How can a small protein grip a surface that is greasy in one place and charged right beside it? This site, on a response regulator from Mucilaginibacter gynuensis, sets methionine, leucine and isoleucine next to lysine and arginine along a helix, with a loop nearby. A binder must cover the hydrocarbon while leaving the charges access to water or a partner.

The target sequence is: MCRVIVIDDNPMDHLIMRKTLERFDIFHDALFSFSGEAIIAFLEECYDEPAVLPDLIFLDLNMPFSGRAFLQHMEVLYKSLHKQPAIYILSSSIDPADKELVNAYEFVKDFLVKPVSTEALFFIESAYRSEKRLAS

The starting binder, 67 residues long, is: SLEELKAKVAEAAEEAKKEYEDPKIQIDGLSFYQFQIDVDDDGETVVYTVYFALDSDGEVLDEEVYQ

Modelled complex:
């Protein structure tokens, strides 16, 4: 099982992602949040509990309290986490400034344009399974 | 009452789903809809947003309602 958190303040994007993730056996139990602040608080509270910490975070950049603020906070917190998530950035458009965040943060794996498709999640599943085999 | 409000919201959402509207997003054979309903709560109009998904056969897969 892969523990997934989706952070996005748009209920339509939550619904799309939920229906898409449930097509994959390892992603069907995702936690959805409208608040990046709530997730930072959760990570700070549970930093030493790998059983409840996420493996993947899908992070929307286009939130009122920005996804960039989430990344800045995560940069401080990341190495303290006893299990470190991979972050996939979600955006409504192809923007070079948003894509550069992949290079700015070691924990950001890739950039995805919304809506996220089954095809995109297939590649993410493959990457996750490959990393788990190498870590074993 | 809260229970009466929930019933009004559910009824309004069911009636709205019967109308033909263009989906907001179509992806992977699914159609996603968003619309607003106005519900009276003790003389005040409360606006709810309804989100739902249909499969390619037109069957409702999921529905969420937000204030």
């Amino acid at each position: 099982m892969c523990r997934v958190i989706v952070i996005d303040d748009n209920p339509m994007d939550h619904l799309i992602m939920r229906k898409t993730l449930e097509r994959f056996d390892i992603f069907h139990d995702a936690l959805f949040s409208f608040s990046g602040e709530a997730i930072i608080a959760f990570l700070e509270e549970c930093y030493d509990e790998p059983a409840v910490l996420p493996d993947l975070i899908f992070l929307d950049l286009n939130m009122p309290f920005s996804g960039r603020a989430f990344l800045q906070h995560m940069e401080v917190l990341y190495k303290s986490l006893h299990k470190q998530p991979a972050i996939y950035i979600l955006s409504s458009s192809i923007d070079p400034a948003d894509k550069e965040l992949v290079n700015a943060y070691e924990f950001v794996k890739d950039f995805l344009v919304k809506p996220v498709s089954t095809e995109a999640l297939f590649f993410i599943e493959s990457a996750y399974r490959s990393e788990k085999r190498l870590a074993s | 009452s809260l229970e009466e409000l929930k019933a009004k919201v559910a009824e309004a959402a069911e009636e709205a789903k019967k109308e033909y509207e263009d989906p907001k997003i179509q992806i992977d054979g699914l159609s996603f809809y968003q619309f607003q309903i106005d519900v009276d709560d003790d003389g005040e109009t409360v606006v709810y947003t309804v989100y739902f998904a249909l499969d390619s056969d037109g069957e409702v897969l999921d529905e969420e309602v937000y204030q």

All structures here are computed, and each outcome reflects a model's assessment of the interface, with nothing measured. Every mutant is made from the best design so far, the incumbent, and compared with it. Changes are always in the binder, which faces the target with four strands and a loop.

What follows from changing glutamine 34 to phenylalanine and phenylalanine 52 to alanine? These second- and third-strand residues only graze target Met12 and Leu15, respectively. The mutant is predicted to bind far worse, and the model cannot place it reliably. Such light contacts explain little, though removing a large ring may weaken the binder's own fold.

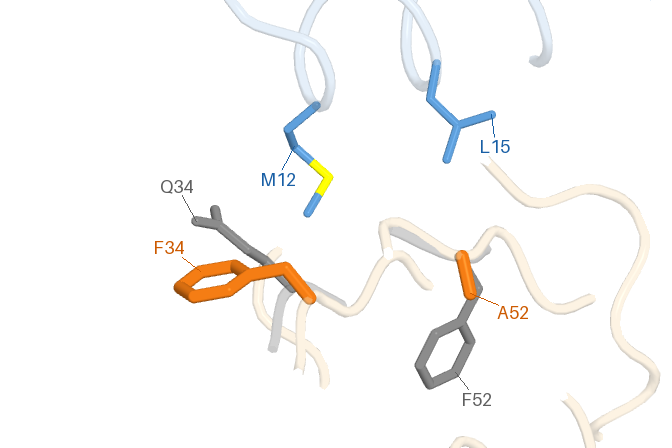
Glutamine 34 to phenylalanine and phenylalanine 52 to alanine near target Met12 and Leu15, with old side chains gray, new ones orange and target residues blue. Dashes in these pictures mark polar contacts in a single prediction; the description keeps to bonds found in a majority of the models.

What about aspartate 28 to tryptophan with leucine 61 to histidine? The loop aspartate hydrogen-bonds to target Thr118 and, through a backbone bond, Arg23; the fourth-strand leucine rests against target Lys19. The pair is expected to hurt badly, leaving the binding position uncertain. Tryptophan cannot accept hydrogen bonds as a carboxylate does, and histidine may suit lysine's hydrocarbon stem less well.

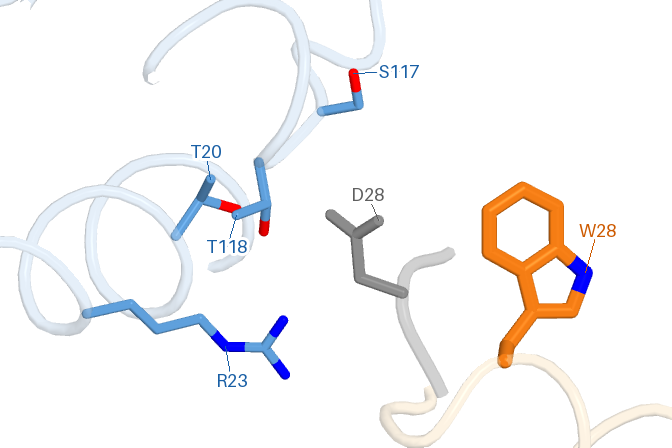
Aspartate 28 to tryptophan, overlaid on the earlier pose, with target Arg23 and Thr118.

Does it help to change phenylalanine 32 to tyrosine and aspartate 62 to glutamate? The second-strand ring covers target Met12, Leu15, Ile16 and Lys19, while the fourth-strand aspartate touches Leu15 and forms a salt bridge with Lys19. The mutant comes out behind in the prediction, without a dependable pose. Both changes are conservative, and neither can be singled out.

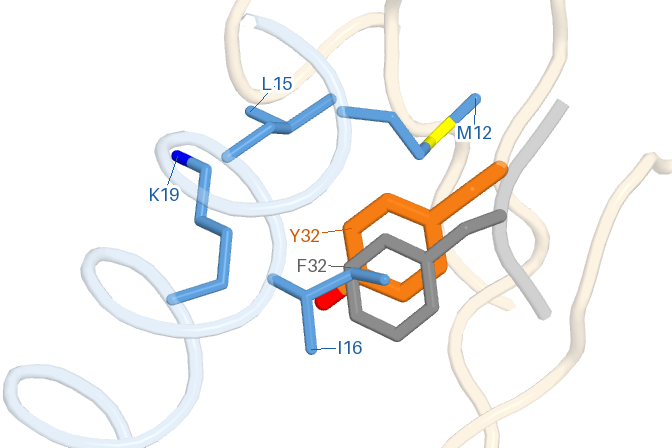
Phenylalanine 32 to tyrosine among target Met12, Leu15, Ile16 and Lys19.

How does phenylalanine 32 to leucine fare alongside glutamate 64 to glutamine? The ring lies on that same hydrophobic patch, and the fourth-strand glutamate pairs with target Arg18. The modelled interface deteriorates sharply, and no trustworthy arrangement emerges. Leucine offers less surface and glutamine no charge, so either loss could matter.

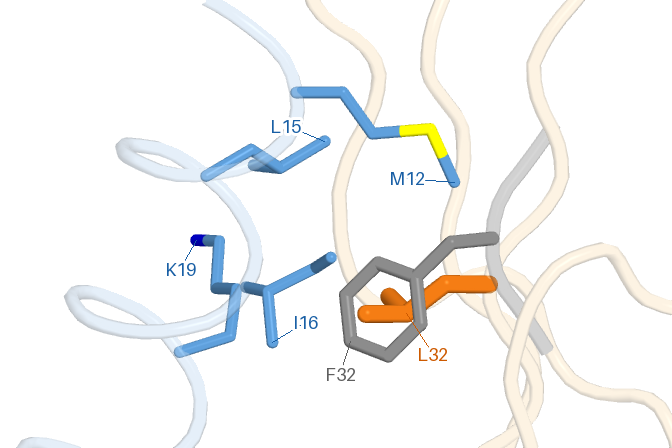
Phenylalanine 32 to leucine beside target Met12, Leu15, Ile16 and Lys19.

What if the changes are isoleucine 27 to serine and aspartate 62 to tyrosine? The first-strand isoleucine meets Pro115 and Ser117 in the target's loop, and the aspartate offsets target Lys19. This is a much poorer predicted binder, with no settled position. It plausibly sacrifices both nonpolar packing and a salt bridge.

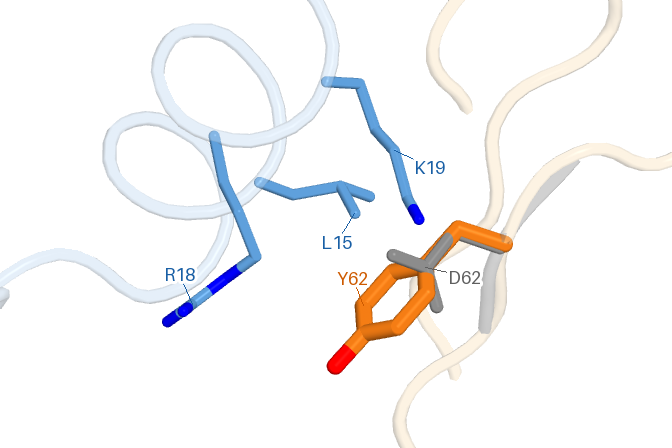
Aspartate 62 to tyrosine near target Leu15, Arg18 and Lys19.

And isoleucine 27 to phenylalanine, together with glutamate 64 to aspartate? The old residues contact the target's Pro115 and Ser117, and its Arg18, respectively. The mutant comes out far ahead in the prediction and becomes the incumbent. Phe27 adds target Ile16 and Val116 to its contacts, while Asp64 keeps the salt bridge. Binder Asp28 trades some contact with Thr118 for a salt bridge to Arg23, and binder Asp62 nears the like charge of target Glu22. The broader ring is a likely contributor, although the changes are not tested separately.

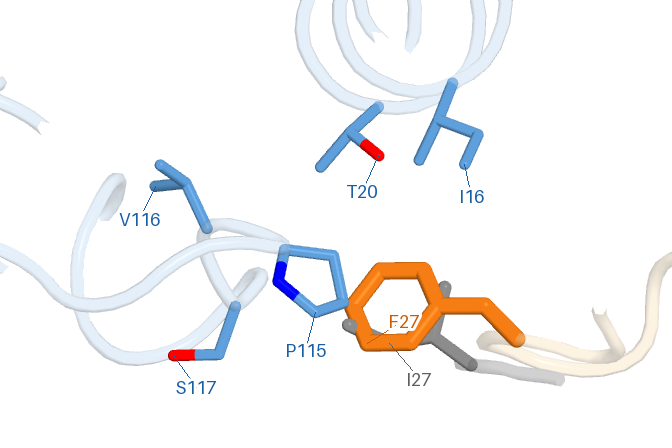
Isoleucine 27 to phenylalanine with target Ile16, Pro115, Val116 and Ser117.

What happens with phenylalanine 27 to tyrosine and phenylalanine 32 to tyrosine? The first ring spans target Ile16 and loop residues 115 to 117; the second covers the helix patch. Predicted binding is about the same, so the incumbent stays. Tyr27 packs less widely but hydrogen-bonds to the backbone of target Pro115 and Val116, perhaps an even trade. Tyr32 keeps its partners, suggesting that a hydroxyl can fit there.

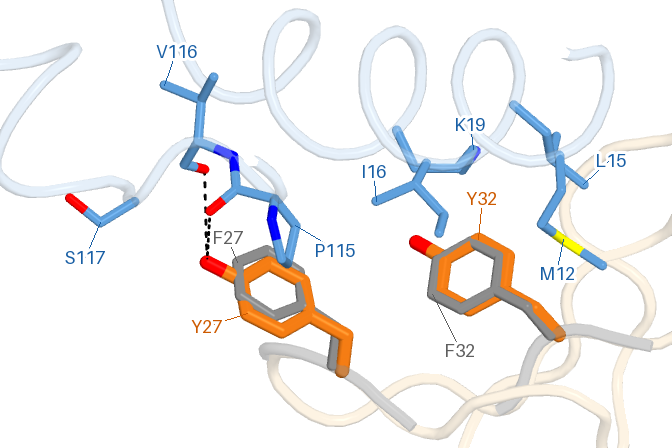
Phenylalanines 27 and 32 to tyrosine against target Met12, Leu15, Ile16, Lys19 and Pro115 to Ser117.

Where do isoleucine 25 to valine and aspartate 28 to glutamate lead? The first-strand isoleucine touches target Met12 and Ile16, and the aspartate bonds to target Arg23 and Thr118. The modelled interface improves, and both changes carry forward. Val25 retains only Ile16, which binder Phe27 releases. Glu28 keeps its bonds, packs against target Ser117 and Thr118, and reaches the Thr118 backbone. Its extra length may help it span helix and loop, though valine could share the credit.

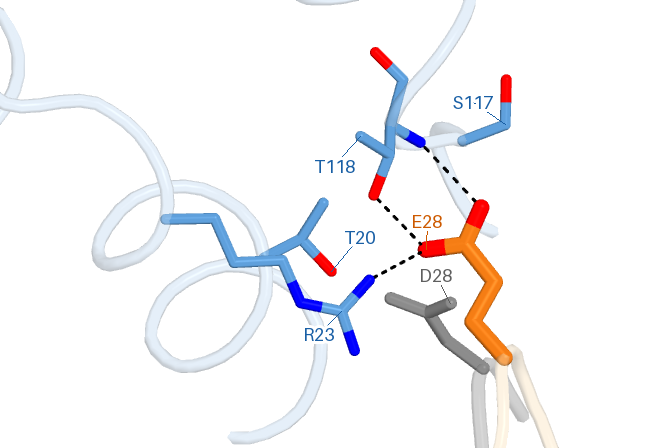
Aspartate 28 to glutamate near target Arg23, Ser117 and Thr118.

What is the effect of lysine 24 to asparagine with tyrosine 48 to glutamate? The first-strand lysine leans on target Met12, whereas the third-strand tyrosine has no lasting target contact. The mutant is predicted to bind much worse. Asn24 still touches Met12, but binder Glu28 loses its salt bridge and binder Leu30 shifts from target Lys19 to Arg23. Binder Tyr66 gains a hydrogen bond to Arg18. The cause is unclear and may lie within the binder's sheet.

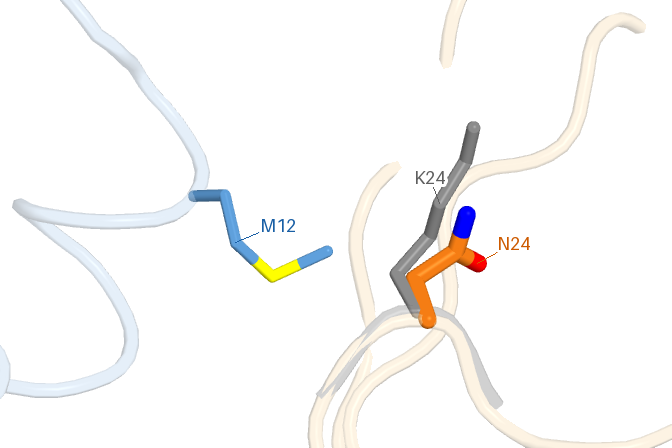
Lysine 24 to asparagine beside target Met12.

Do lysine 18 to alanine and glutamate 28 to aspartate make a difference? The lysine, in the binder's helix, makes no steady contact; the glutamate links target Arg23 with Ser117 and Thr118. The prediction is essentially level, and the incumbent remains. Asp28 holds only Arg23, while binder Phe27 regains Ile16 and binder Ala53 meets Leu15 and Lys19. That packing may compensate, so the longer acid appears dispensable in this combination.

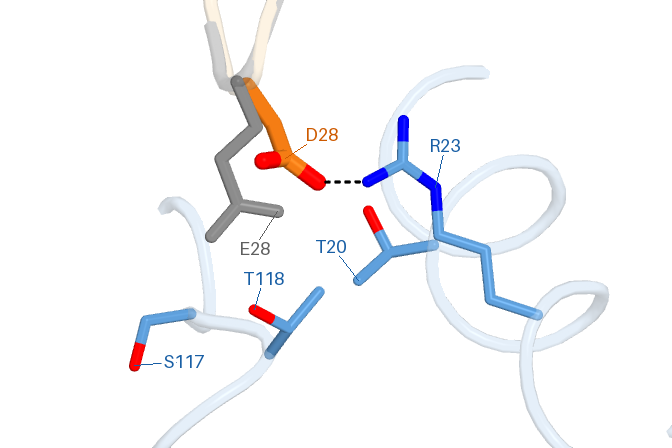
Glutamate 28 to aspartate with target Arg23, Ser117 and Thr118.

How about leucine 30 to valine and aspartate 64 to leucine? The second-strand leucine lies against target Lys19, and the aspartate pairs with target Arg18. These changes are expected to hurt greatly. Val30 touches Arg23 instead, and Leu64 packs against target Pro11 and Leu15. The added hydrophobic contact seemingly cannot repay the lost salt bridge, the shortened side chain at 30, or both.

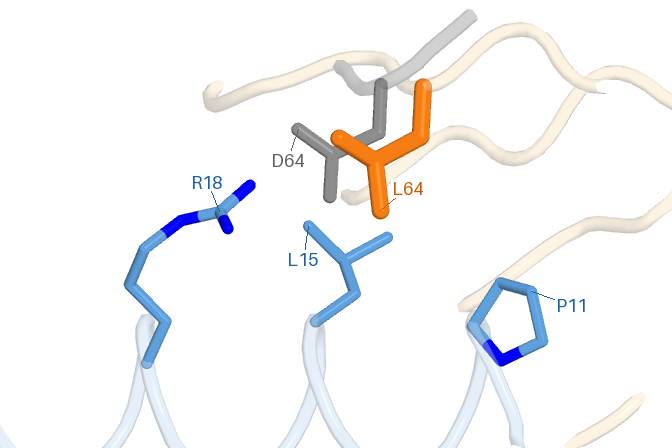
Aspartate 64 to leucine near target Pro11, Leu15 and Arg18.

What comes of phenylalanine 35 to tyrosine plus glutamate 63 to glutamine? The second-strand ring has no consistent target partner, and the fourth-strand glutamate merely brushes target Arg18. The mutant is a better predicted binder and takes over as incumbent. Neither new residue gains a contact, although binder Ala53 now rests on target Leu15 and Lys19. Any benefit is probably indirect, and the contacts do not establish its source.

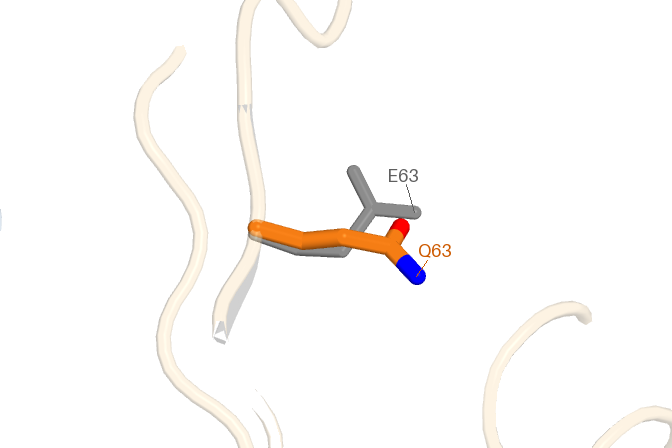
Glutamate 63 to glutamine, with no target residue close enough to be drawn.

What do tyrosine 51 to isoleucine and aspartate 62 to tryptophan do? The third-strand tyrosine covers target Pro11 and Met12. The aspartate now pairs with both Arg18 and Lys19, despite nearby Glu22. The mutant falls far behind in the prediction and cannot be placed with confidence. Losing the ring's coverage could be costly, as could putting neutral bulk beside positive charges.

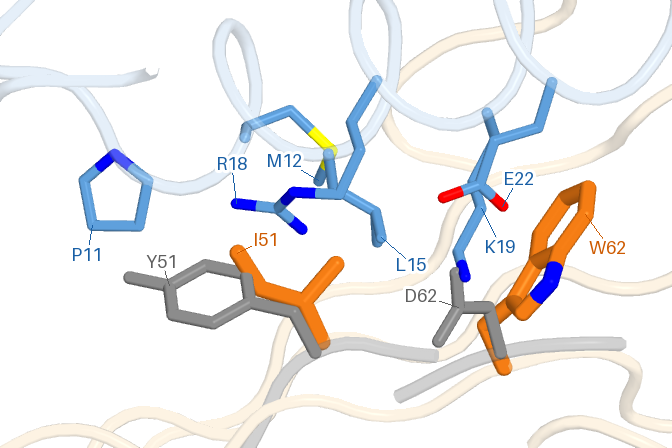
Tyrosine 51 to isoleucine and aspartate 62 to tryptophan with target Pro11, Met12, Arg18 and Lys19.

How does the binder respond to phenylalanine 32 to methionine and glutamine 34 to asparagine? The ring sits on target Met12, Leu15, Ile16 and Lys19, while the glutamine skims Met12. Predicted binding is far worse, and the pose is unresolved. Together with the leucine mutant, this hints that position 32 needs a flat aromatic face, though each carries a second change.

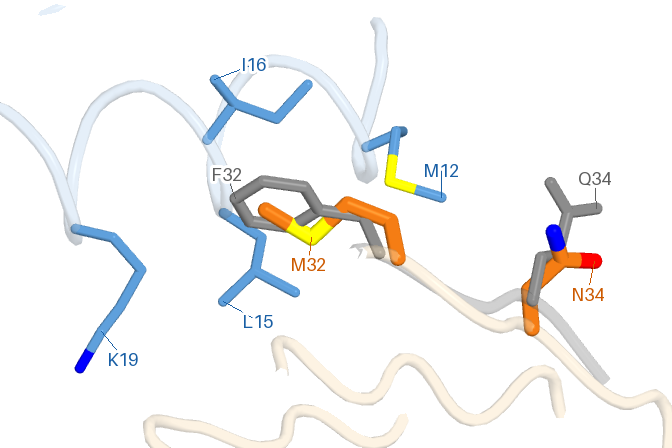
Phenylalanine 32 to methionine and glutamine 34 to asparagine, overlaid on the earlier pose, with target Met12, Leu15, Ile16 and Lys19.

What about phenylalanine 27 to leucine with tyrosine 66 to phenylalanine? The former lies along target Pro115, Val116 and Ser117; the latter, on the fourth strand, meets target Pro11 and Phe34. The modelled interface deteriorates severely. Binder Phe66 preserves its contacts, but Leu27 reaches only Pro115, and binder Glu28 loses its salt bridge and Ser117 contact. Reduced coverage of the target's loop seems the likelier cause.

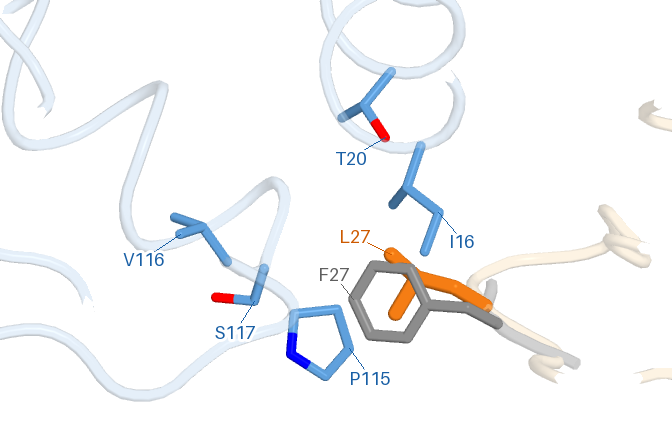
Phenylalanine 27 to leucine near target Pro115, Val116 and Ser117.

What results from glutamate 28 to lysine and leucine 61 to asparagine? The glutamate bonds to target Arg23 and Thr118, and the leucine packs along target Lys19. This is a far poorer predicted binder. Lys28 keeps the backbone bond to Arg23 and touches Thr118, but loses the salt bridge and other hydrogen bonds. Asn61 swaps packing for a hydrogen bond to Lys19. A positive charge near arginine is a plausible liability, and lost packing may add to it.

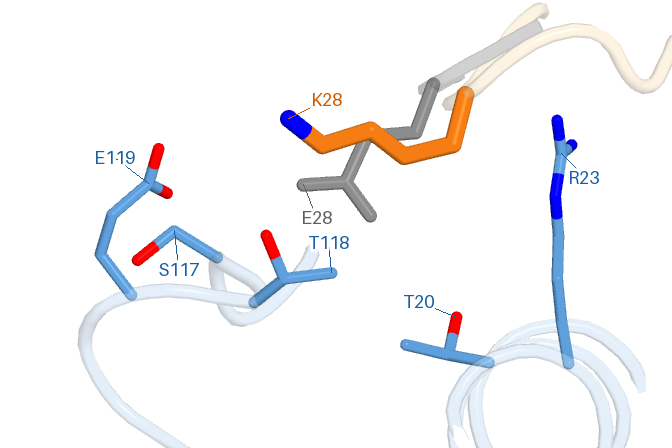
Glutamate 28 to lysine beside target Arg23 and Thr118.

How does lysine 24 to proline combine with glutamate 28 to aspartate? The lysine touches target Met12, and the glutamate joins Arg23 to the target's loop. The mutant is predicted to bind worse. Pro24 leaves Met12, binder Val25 leaves Ile16, and Asp28 holds only Arg23. Since this aspartate is tolerated in another mutant, suspicion falls on proline, which lacks the backbone NH that strands use for pairing.

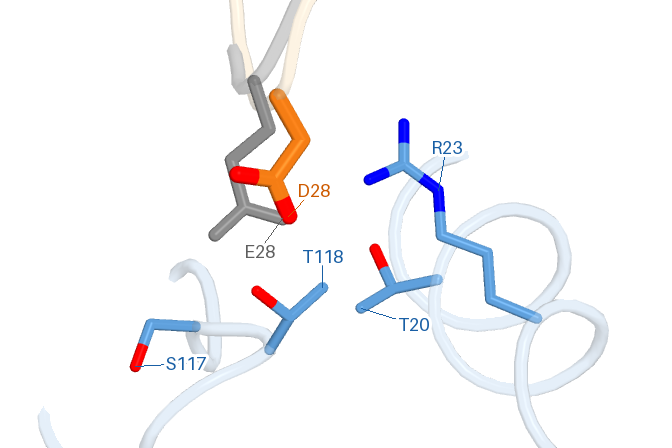
Glutamate 28 to aspartate near target Arg23, Ser117 and Thr118.

What if valine 25 to isoleucine accompanies phenylalanine 27 to methionine? The valine contacts target Ile16, and the ring covers target residues 115 to 117. The pair is expected to hurt considerably. Ile25 keeps Ile16, but Met27 retains only Pro115, and binder Glu28 again loses its salt bridge. The resemblance to the Leu27 mutant suggests that a ring at 27 also helps position its neighbor.

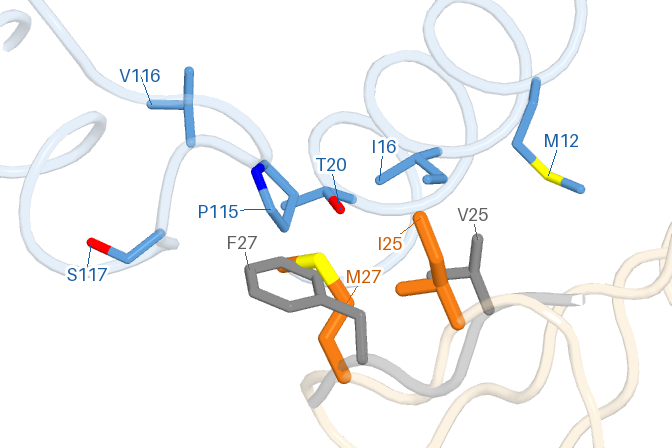
Valine 25 to isoleucine and phenylalanine 27 to methionine with target Ile16, Pro115, Val116 and Ser117.

What follows from tyrosine 51 to proline and aspartate 64 to glutamate? The tyrosine packs against target Pro11 and Met12, and the aspartate pairs with target Arg18. The mutant comes out far behind in the prediction, with no reliable pose. Glutamate makes that salt bridge in the starting design, so proline, which removes the ring and may distort the strand, is the stronger suspect.

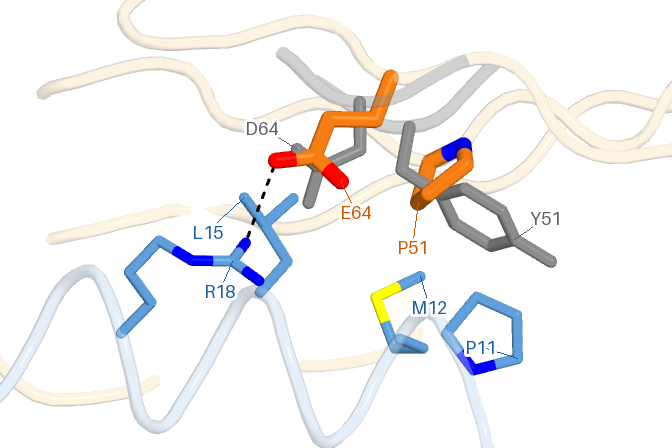
Tyrosine 51 to proline and aspartate 64 to glutamate near target Pro11, Met12 and Arg18.

The best design carries Val25, Phe27, Glu28, Tyr35, Gln63 and Asp64. It has a confidently modelled interface and is predicted to bind far better than the start.

Its sequence is: SLEELKAKVAEAAEEAKKEYEDPKVQFEGLSFYQYQIDVDDDGETVVYTVYFALDSDGEVLDQDVYQ

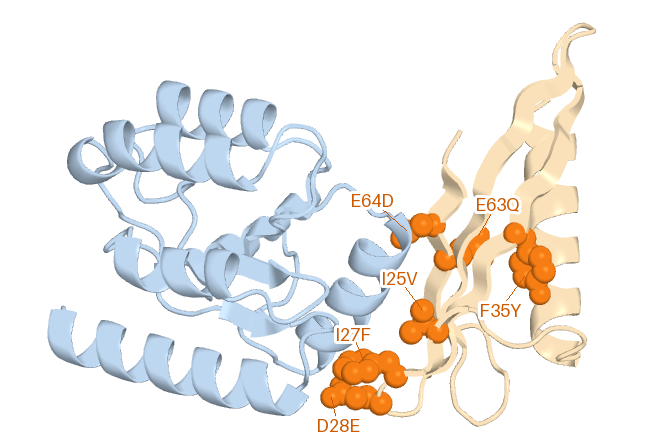
The final complex, with the target pale blue, the binder pale orange and side chains that differ from the start as orange spheres.

For this target, the predictions favor aromatic packing bordered by acids. Binder position 32 suits phenylalanine or tyrosine over target Met12, Leu15, Ile16 and Lys19, and position 27 suits the same rings against the Pro115 loop. Binder Tyr51 and Tyr66 cover the Pro11 end of the site, while Val25 meets Ile16, and Leu30 and Leu61 lie along Lys19. Acids belong at binder position 28, facing target Arg23 and Thr118, and at 62 and 64, facing Arg18 and Lys19, where the best design uses aspartates.

The predictions disfavor replacing the rings at 27, 32 or 51 with aliphatic side chains, exchanging those acids for neutral or positive residues, and putting proline in the strands. Because the changes come in pairs, these preferences are inferences, firmest where different mutants agree.